# Side-chain recognition between a minibinder and a YdhR family protein

The starting design is a helical minibinder of 67 residues that lays its second and third helices against a YdhR family protein from Actinomycetes.

Target sequence: MYVSLVVWDLTESDATVESLRHYLSDYAVDAYSTLEGMRLKAWFSNPDKQIWGAIYLWDALGNMDGPSKVSRAIELIGYPPTSSGIFELEATAEGHSAYAVLSGLGNALAGKRGAGGQAPPAAQEVARRAP

Starting binder sequence: QTLLELYPETIAFLRKHGFHKHARVVQRQYEASKAEIARNPDDLPQQEQDKRLLQEYFNIMKRKAAQ

Structure prediction before any mutation:
Amino acid sequence: MYVSLVVWDLTESDATVESLRHYLSDYAVDAYSTLEGMRLKAWFSNPDKQIWGAIYLWDALGNMDGPSKVSRAIELIGYPPTSSGIFELEATAEGHSAYAVLSGLGNALAGKRGAGGQAPPAAQEVARRAP
Amino acid sequence: QTLLELYPETIAFLRKHGFHKHARVVQRQYEASKAEIARNPDDLPQQEQDKRLLQEYFNIMKRKAAQ
């Protein structure tokens, strides 16, 4: 499984964090929910820095063609992402979730499949400040 | 076609069709991509992802130019 990241600097775009929020609520959340092999997409922003981006969890590298079928972000922003990244998924944990769907995934947890597929969210030390 | 070959083609298209602001932005992205590839030449999955994103953009701009 893989993680992909895209980030835009919006400072040269006519798009804003606000206009992109409308794009999410009106279209993108529903459109992206149809993509095969995408376990999660999280969009993020920093409005004060005019930053927009998203992180994806993918089943396989081959699934990463899927956004080209539904995405309007490049057209709305007017240029490709300012930066992007591809990473191997090492582990997932869900916090206080009654129905864990995404926990126990990743390279570090692959040998623990016989443990029922759910790990307690005991270690919430994901380095969110350094994506 | 490589990512570093696609960038010049995309930039030339943007300039030919009068998309000069976009061409300046994409020119800076090209320079950054060259520097990144020089530092990490074996990061082929990253190069393929960046090529897909640039190709998607190029296809959008081709459609806009055809209107």

Helix 3 supplies most of the interface. Its Q46 and D50 form hydrogen bonds with the target strand around S84, while L53, E56, Y57 and I60 gather around target I74. From helix 2, V25, R28 and Q29 reach the target loops bearing E12, Y79 and P80.

The structures and all effects on binding described here come from computational prediction, and none has been measured. Each candidate carries one change to the binder and is compared with the parent sequence, the best design up to that point.

## K to R at position 64

Changing K to R at position 64 is predicted to leave affinity about the same. The lysine on helix 3 has no consistent partner, and arginine only grazes target E75, with no salt bridge despite the opposite charges. K64 stays.

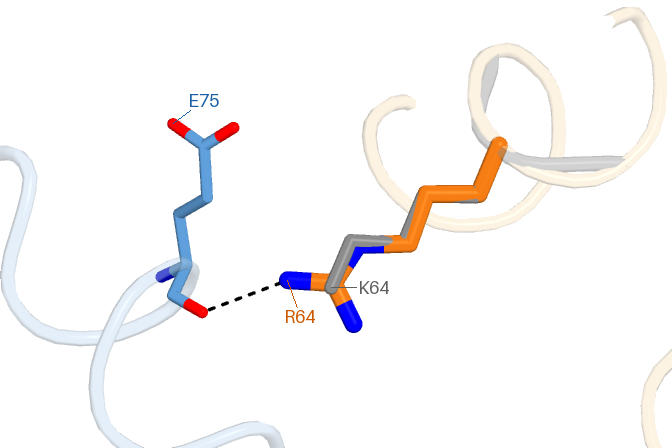
K to R at binder position 64 near target E75, with the old side chain in gray, the new one in orange and the target's residues in blue. Throughout, dashed lines are the polar contacts of just the one model drawn; a bond that most other predictions lack is treated as absent in the text.

## K to H at position 64

The change from K to H at position 64 is computed to be neutral. Histidine also makes only glancing contact with target E75, suggesting that this position lies at the margin of the interface. The parent sequence keeps its lysine.

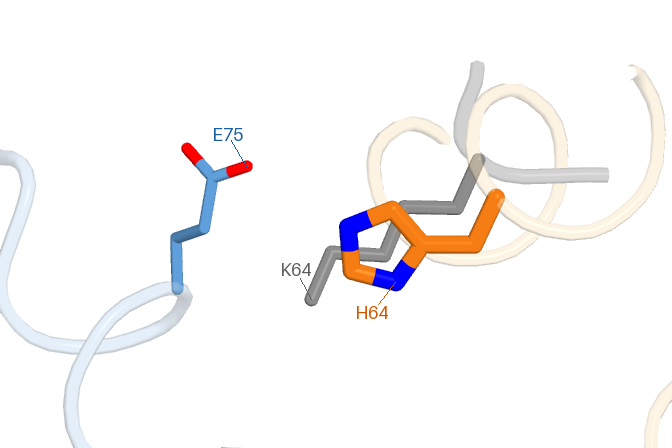
K to H at binder position 64, with target E75.

## R to N at position 28

With R to N at position 28, the candidate is expected to bind about as well as the parent sequence. Asparagine gives up the salt bridge to target E12, but binder R24, a helical turn away, forms one instead and may compensate. The change is not carried forward.

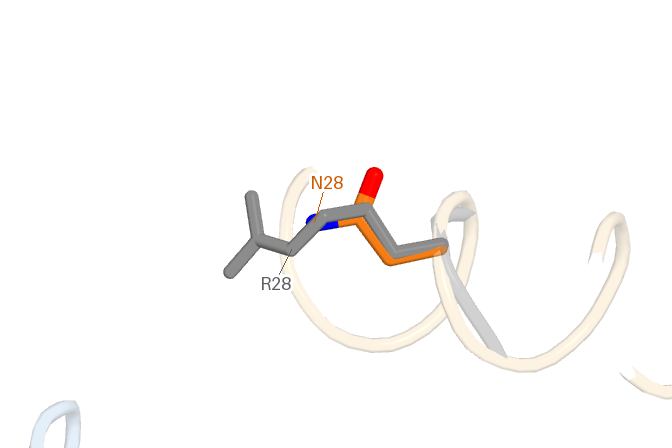
R to N at binder position 28, with no target residue close enough to be drawn.

## I to N at position 60

Changing I to N at position 60 is expected to reduce affinity. Isoleucine rests against I74 and E75 on a target helix, whereas the polar asparagine hardly reaches them. The loss of nonpolar contact probably outweighs a new hydrogen bond from binder H22 to the backbone of target G78. I60 is retained.

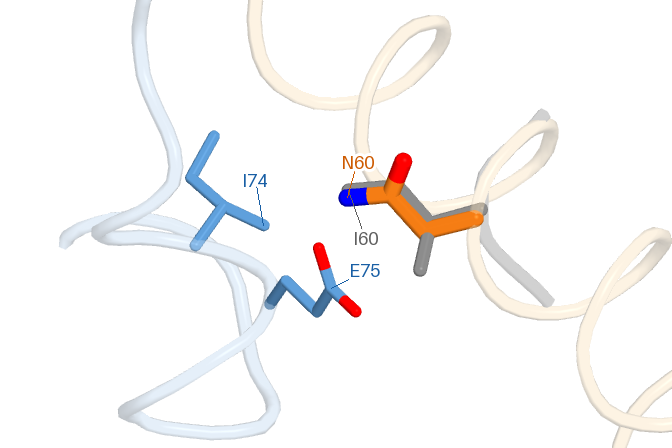
I to N at binder position 60, beside target I74 and E75.

## L to Y at position 53

The candidate with L to Y at position 53 is predicted to bind more tightly. Leucine, in the middle of helix 3, contacts target I74 and P81. Tyrosine preserves these contacts and extends to V6 on a target strand, so its longer aromatic side chain appears to fill hydrophobic space that leucine leaves open. This candidate becomes the parent sequence.

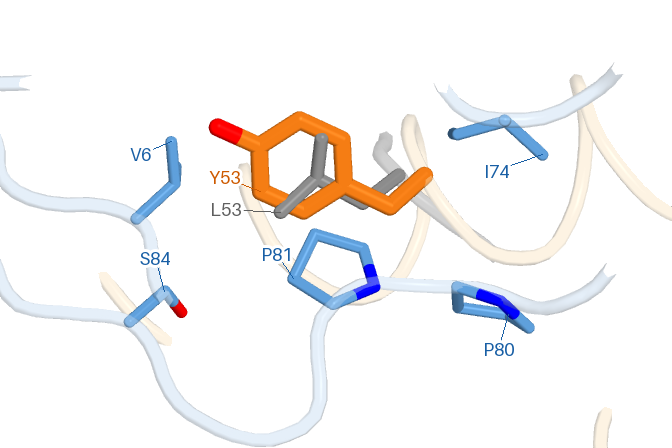
L to Y at binder position 53, among target V6, I74, P80, P81 and S84.

## L to E at position 54

The change from L to E at position 54 is computed to be strongly unfavorable. Leucine only brushes target P80, yet with glutamate the binder cannot be placed reliably on the target, so there are no new contacts to interpret. One possibility is that a charge here disturbs the packing of the binder's own helices. L54 stays.

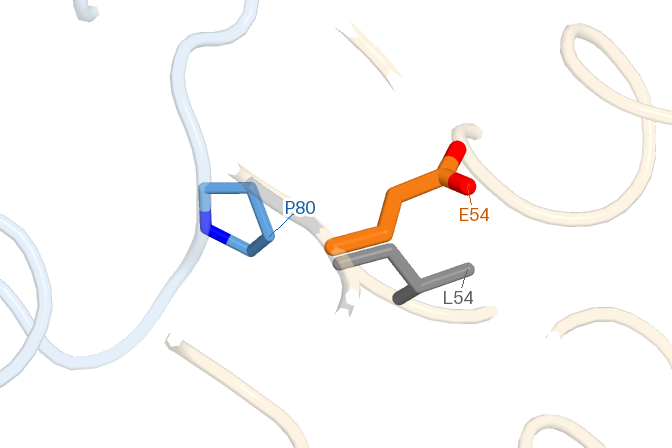
L to E at binder position 54, near target P80.

## R to V at position 28

Changing R to V at position 28 has little effect on predicted affinity. Valine loses the salt bridge to target E12, and this time no substitute appears. The ion pair therefore seems to contribute little, as is common where water competes for the charges. The parent sequence is unchanged.

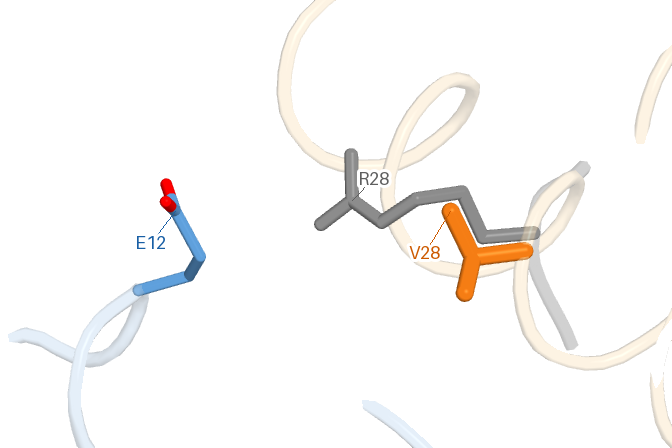
R to V at binder position 28, with target E12.

## Q to H at position 49

With Q to H at position 49, the candidate is predicted to bind more weakly. Both side chains lie against target M64 and I86, and binder Q46 and Y57 even gain hydrogen bonds to the backbone of target S84 and G78, respectively. The contacts do not explain the decline. Q49 is kept.

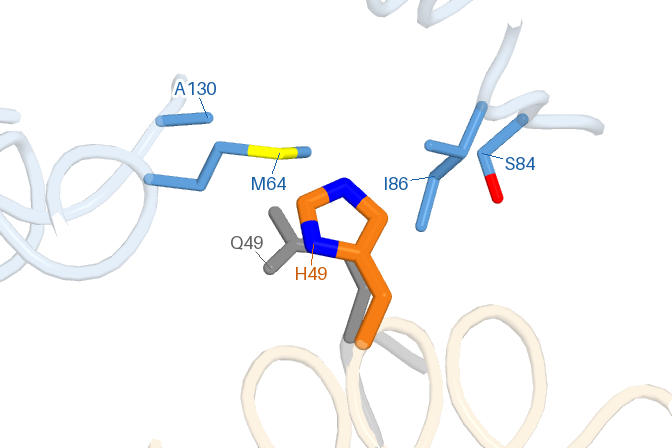
Q to H at binder position 49, with target M64, S84, I86 and A130.

## V to W at position 26

Changing V to W at position 26 is expected to reduce affinity greatly. Valine only skims target P80, while tryptophan presses against both Y79 and P80. However, binder Q29 loses its packing and its hydrogen bond to the backbone of P80, and binder R28 loses its salt bridge to target E12. The bulky ring probably props helix 2 away from the target loops, gaining local contact at its neighbors' expense. V26 remains.

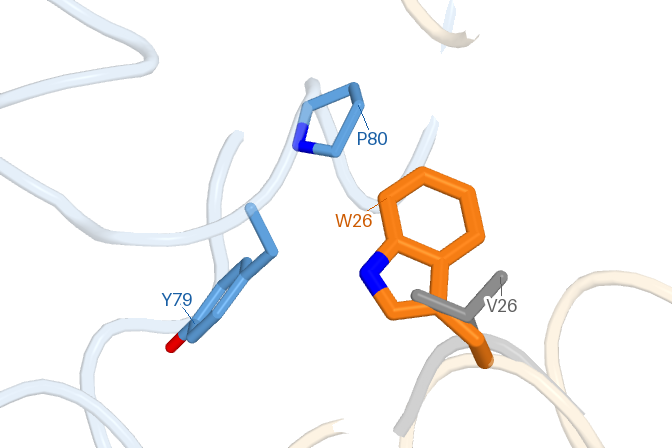
V to W at binder position 26, beside target Y79 and P80.

## R to N at position 24

The change from R to N at position 24 is computed to make no appreciable difference. Neither residue holds a lasting contact with the target, so the charge appears dispensable, at least while binder R28 is present. The change is not adopted.

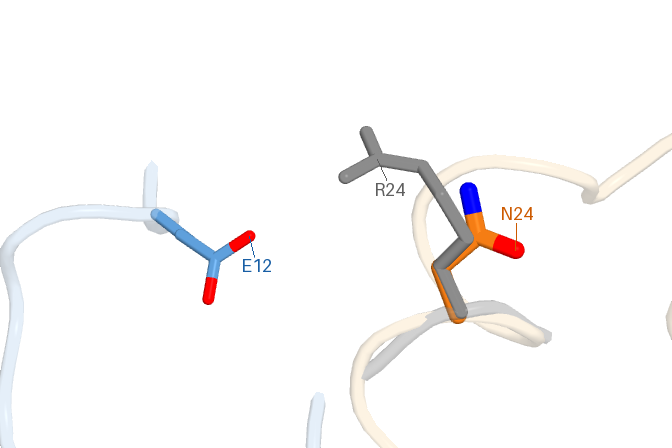
R to N at binder position 24, with target E12.

## Y to F at position 57

Changing Y to F at position 57 is expected to enhance affinity. Either ring nestles against target I74, G78, Y79 and P80. The hydrogen bond that tyrosine makes to the G78 backbone in the starting design is absent in the parent sequence, so removing the hydroxyl may spare the cost of burying an unpaired polar group. F57 joins Y53 in the new parent sequence.

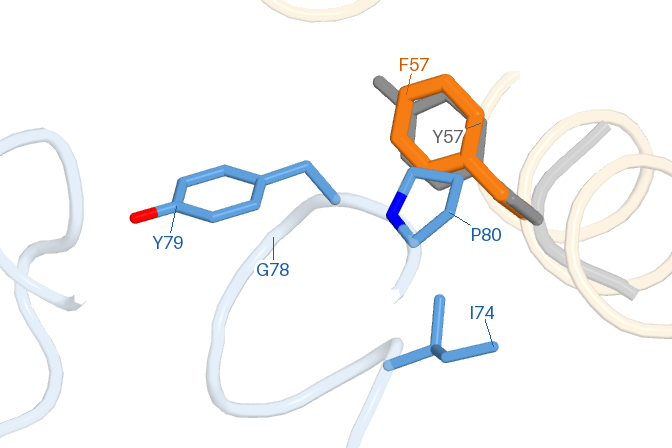
Y to F at binder position 57, among target I74, G78, Y79 and P80.

## P to A at position 45

The candidate with P to A at position 45 is predicted to bind much as the parent sequence does. Alanine preserves the contact with target L61 near the start of helix 3, suggesting that a small nonpolar side chain suffices. P45 stays in place.

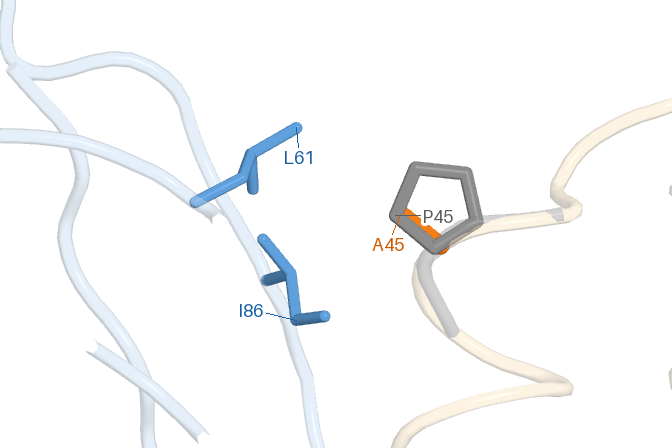
P to A at binder position 45, with target L61 and I86.

## P to W at position 45

The change from P to W at position 45 is computed to be unfavorable. Tryptophan reaches beyond target L61 to Y2 and I86, and nearby contacts rearrange. Binder Q46 loses its contact with target G85 and trades its hydrogen bond to the I86 backbone for one to the S84 backbone, while binder R52 shifts from simple contact with target D65 to a salt bridge. The large ring may force this end of the helix into a poorer fit. The parent sequence keeps proline.

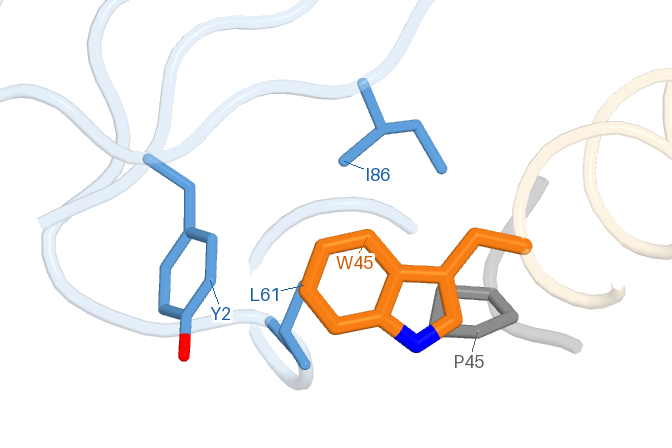
P to W at binder position 45, with target Y2, L61 and I86.

## R to T at position 28

Changing R to T at position 28 leaves expected affinity essentially unchanged. Like asparagine and valine, threonine forfeits the salt bridge to target E12 and finds no other partner, supporting the inference that this bridge is optional. R28 is retained.

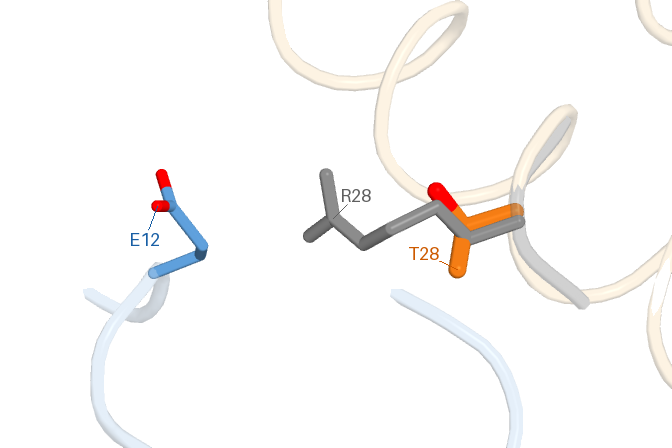
R to T at binder position 28, with target E12.

## Q to N at position 46

The change from Q to N at position 46 is computed to be roughly neutral. The shorter amide still forms a hydrogen bond with target S84, but no longer meets G85 or bonds to the I86 backbone. Those additional contacts apparently add little. Q46 stays.

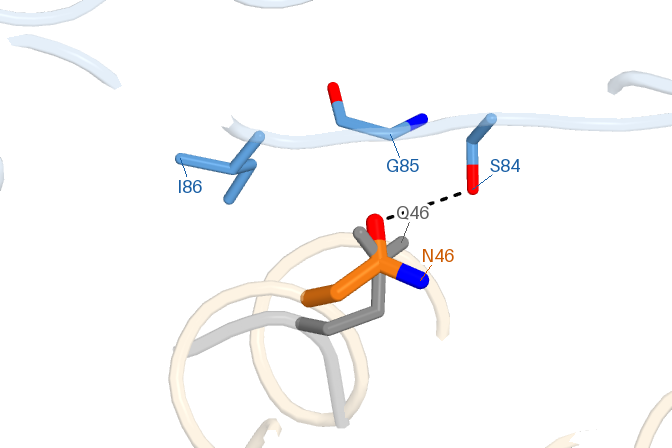
Q to N at binder position 46, alongside target S84, G85 and I86.

## F to I at position 57

With F to I at position 57, the candidate is predicted to bind far more weakly. Isoleucine still meets target I74, G78 and P80 but loses Y79. Hydrophobicity alone seems insufficient here, and a branched side chain probably cannot cover the loop as a flat ring does. F57 is kept.

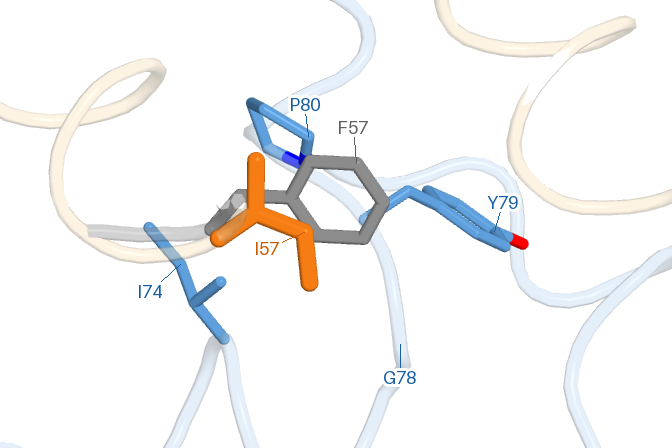
F to I at binder position 57, with target I74, G78, Y79 and P80.

## V to I at position 25

Changing V to I at position 25 is expected to enhance affinity. Both residues sit against target E12 and Y79, so no new partner accounts for the gain. The extra carbon of isoleucine plausibly makes the existing fit snugger. I25 is carried into the parent sequence.

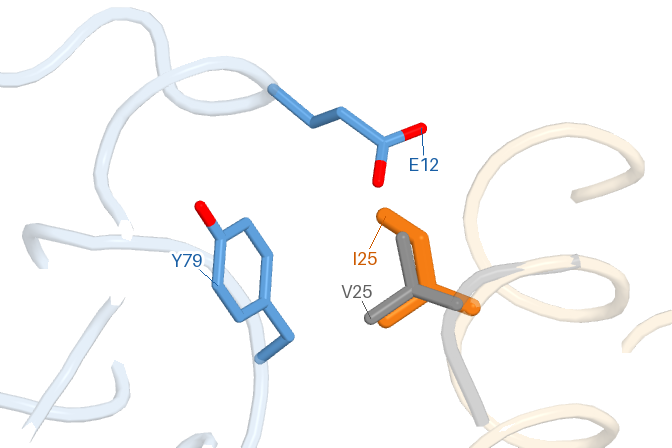
V to I at binder position 25, beside target E12 and Y79.

## K to Y at position 21

The candidate with K to Y at position 21 is predicted to bind more weakly. Both residues lie against target E12 and form a hydrogen bond to its backbone, and binder Q46 gains a bond to the backbone of target S84. These contacts leave the result unexplained, although losing a positive charge near the acidic E12 could contribute. K21 remains.

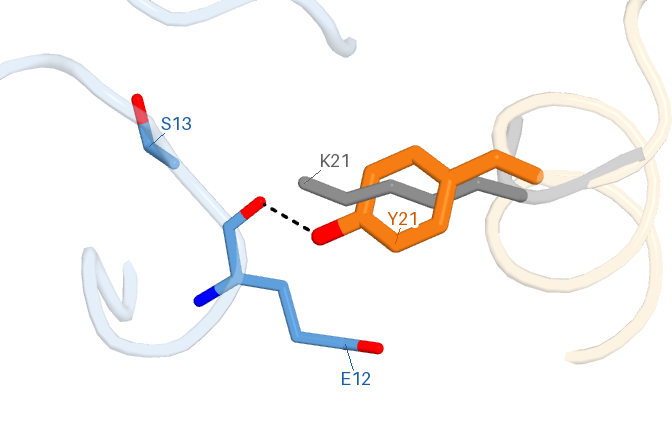
K to Y at binder position 21, near target E12 and S13.

## The final design

The best design combines V to I at position 25, L to Y at position 53 and Y to F at position 57. It is predicted to bind far more tightly than the starting design, and its interface is modeled with confidence.

Final binder sequence: QTLLELYPETIAFLRKHGFHKHARIVQRQYEASKAEIARNPDDLPQQEQDKRYLQEFFNIMKRKAAQ

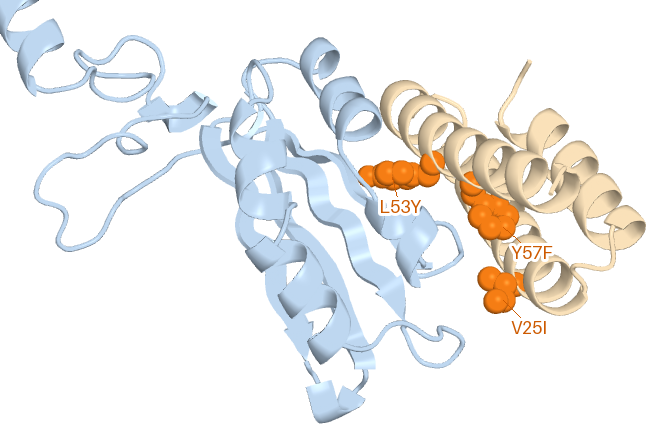
The whole final complex, with the target in pale blue, the binder in pale orange and the side chains that differ from the starting design as orange spheres.

## What this target wants from a binder

The predictions favor close, largely nonpolar coverage of target I74 and the loop from G78 to P81. On the binder, this means a tyrosine at position 53 that reaches target V6, an aromatic ring without a hydroxyl at 57, and isoleucine at 25 and 60. Around this center, lysine is preferred to tyrosine at 21, and glutamine to histidine at 49. Binder Q29 and D50 supply hydrogen bonds in the model, though no candidate tests them directly.

Binder positions 24, 28 and 64 tolerate the changes tried, position 46 accepts either amide, and position 45 accepts proline or alanine. The predictions disfavor a polar asparagine at 60 and a bulky tryptophan at 45, and they weigh most heavily against glutamate at 54, tryptophan at 26 and loss of the ring at 57. Added size appears to help where it fills available space and leaves the neighboring contacts largely in place.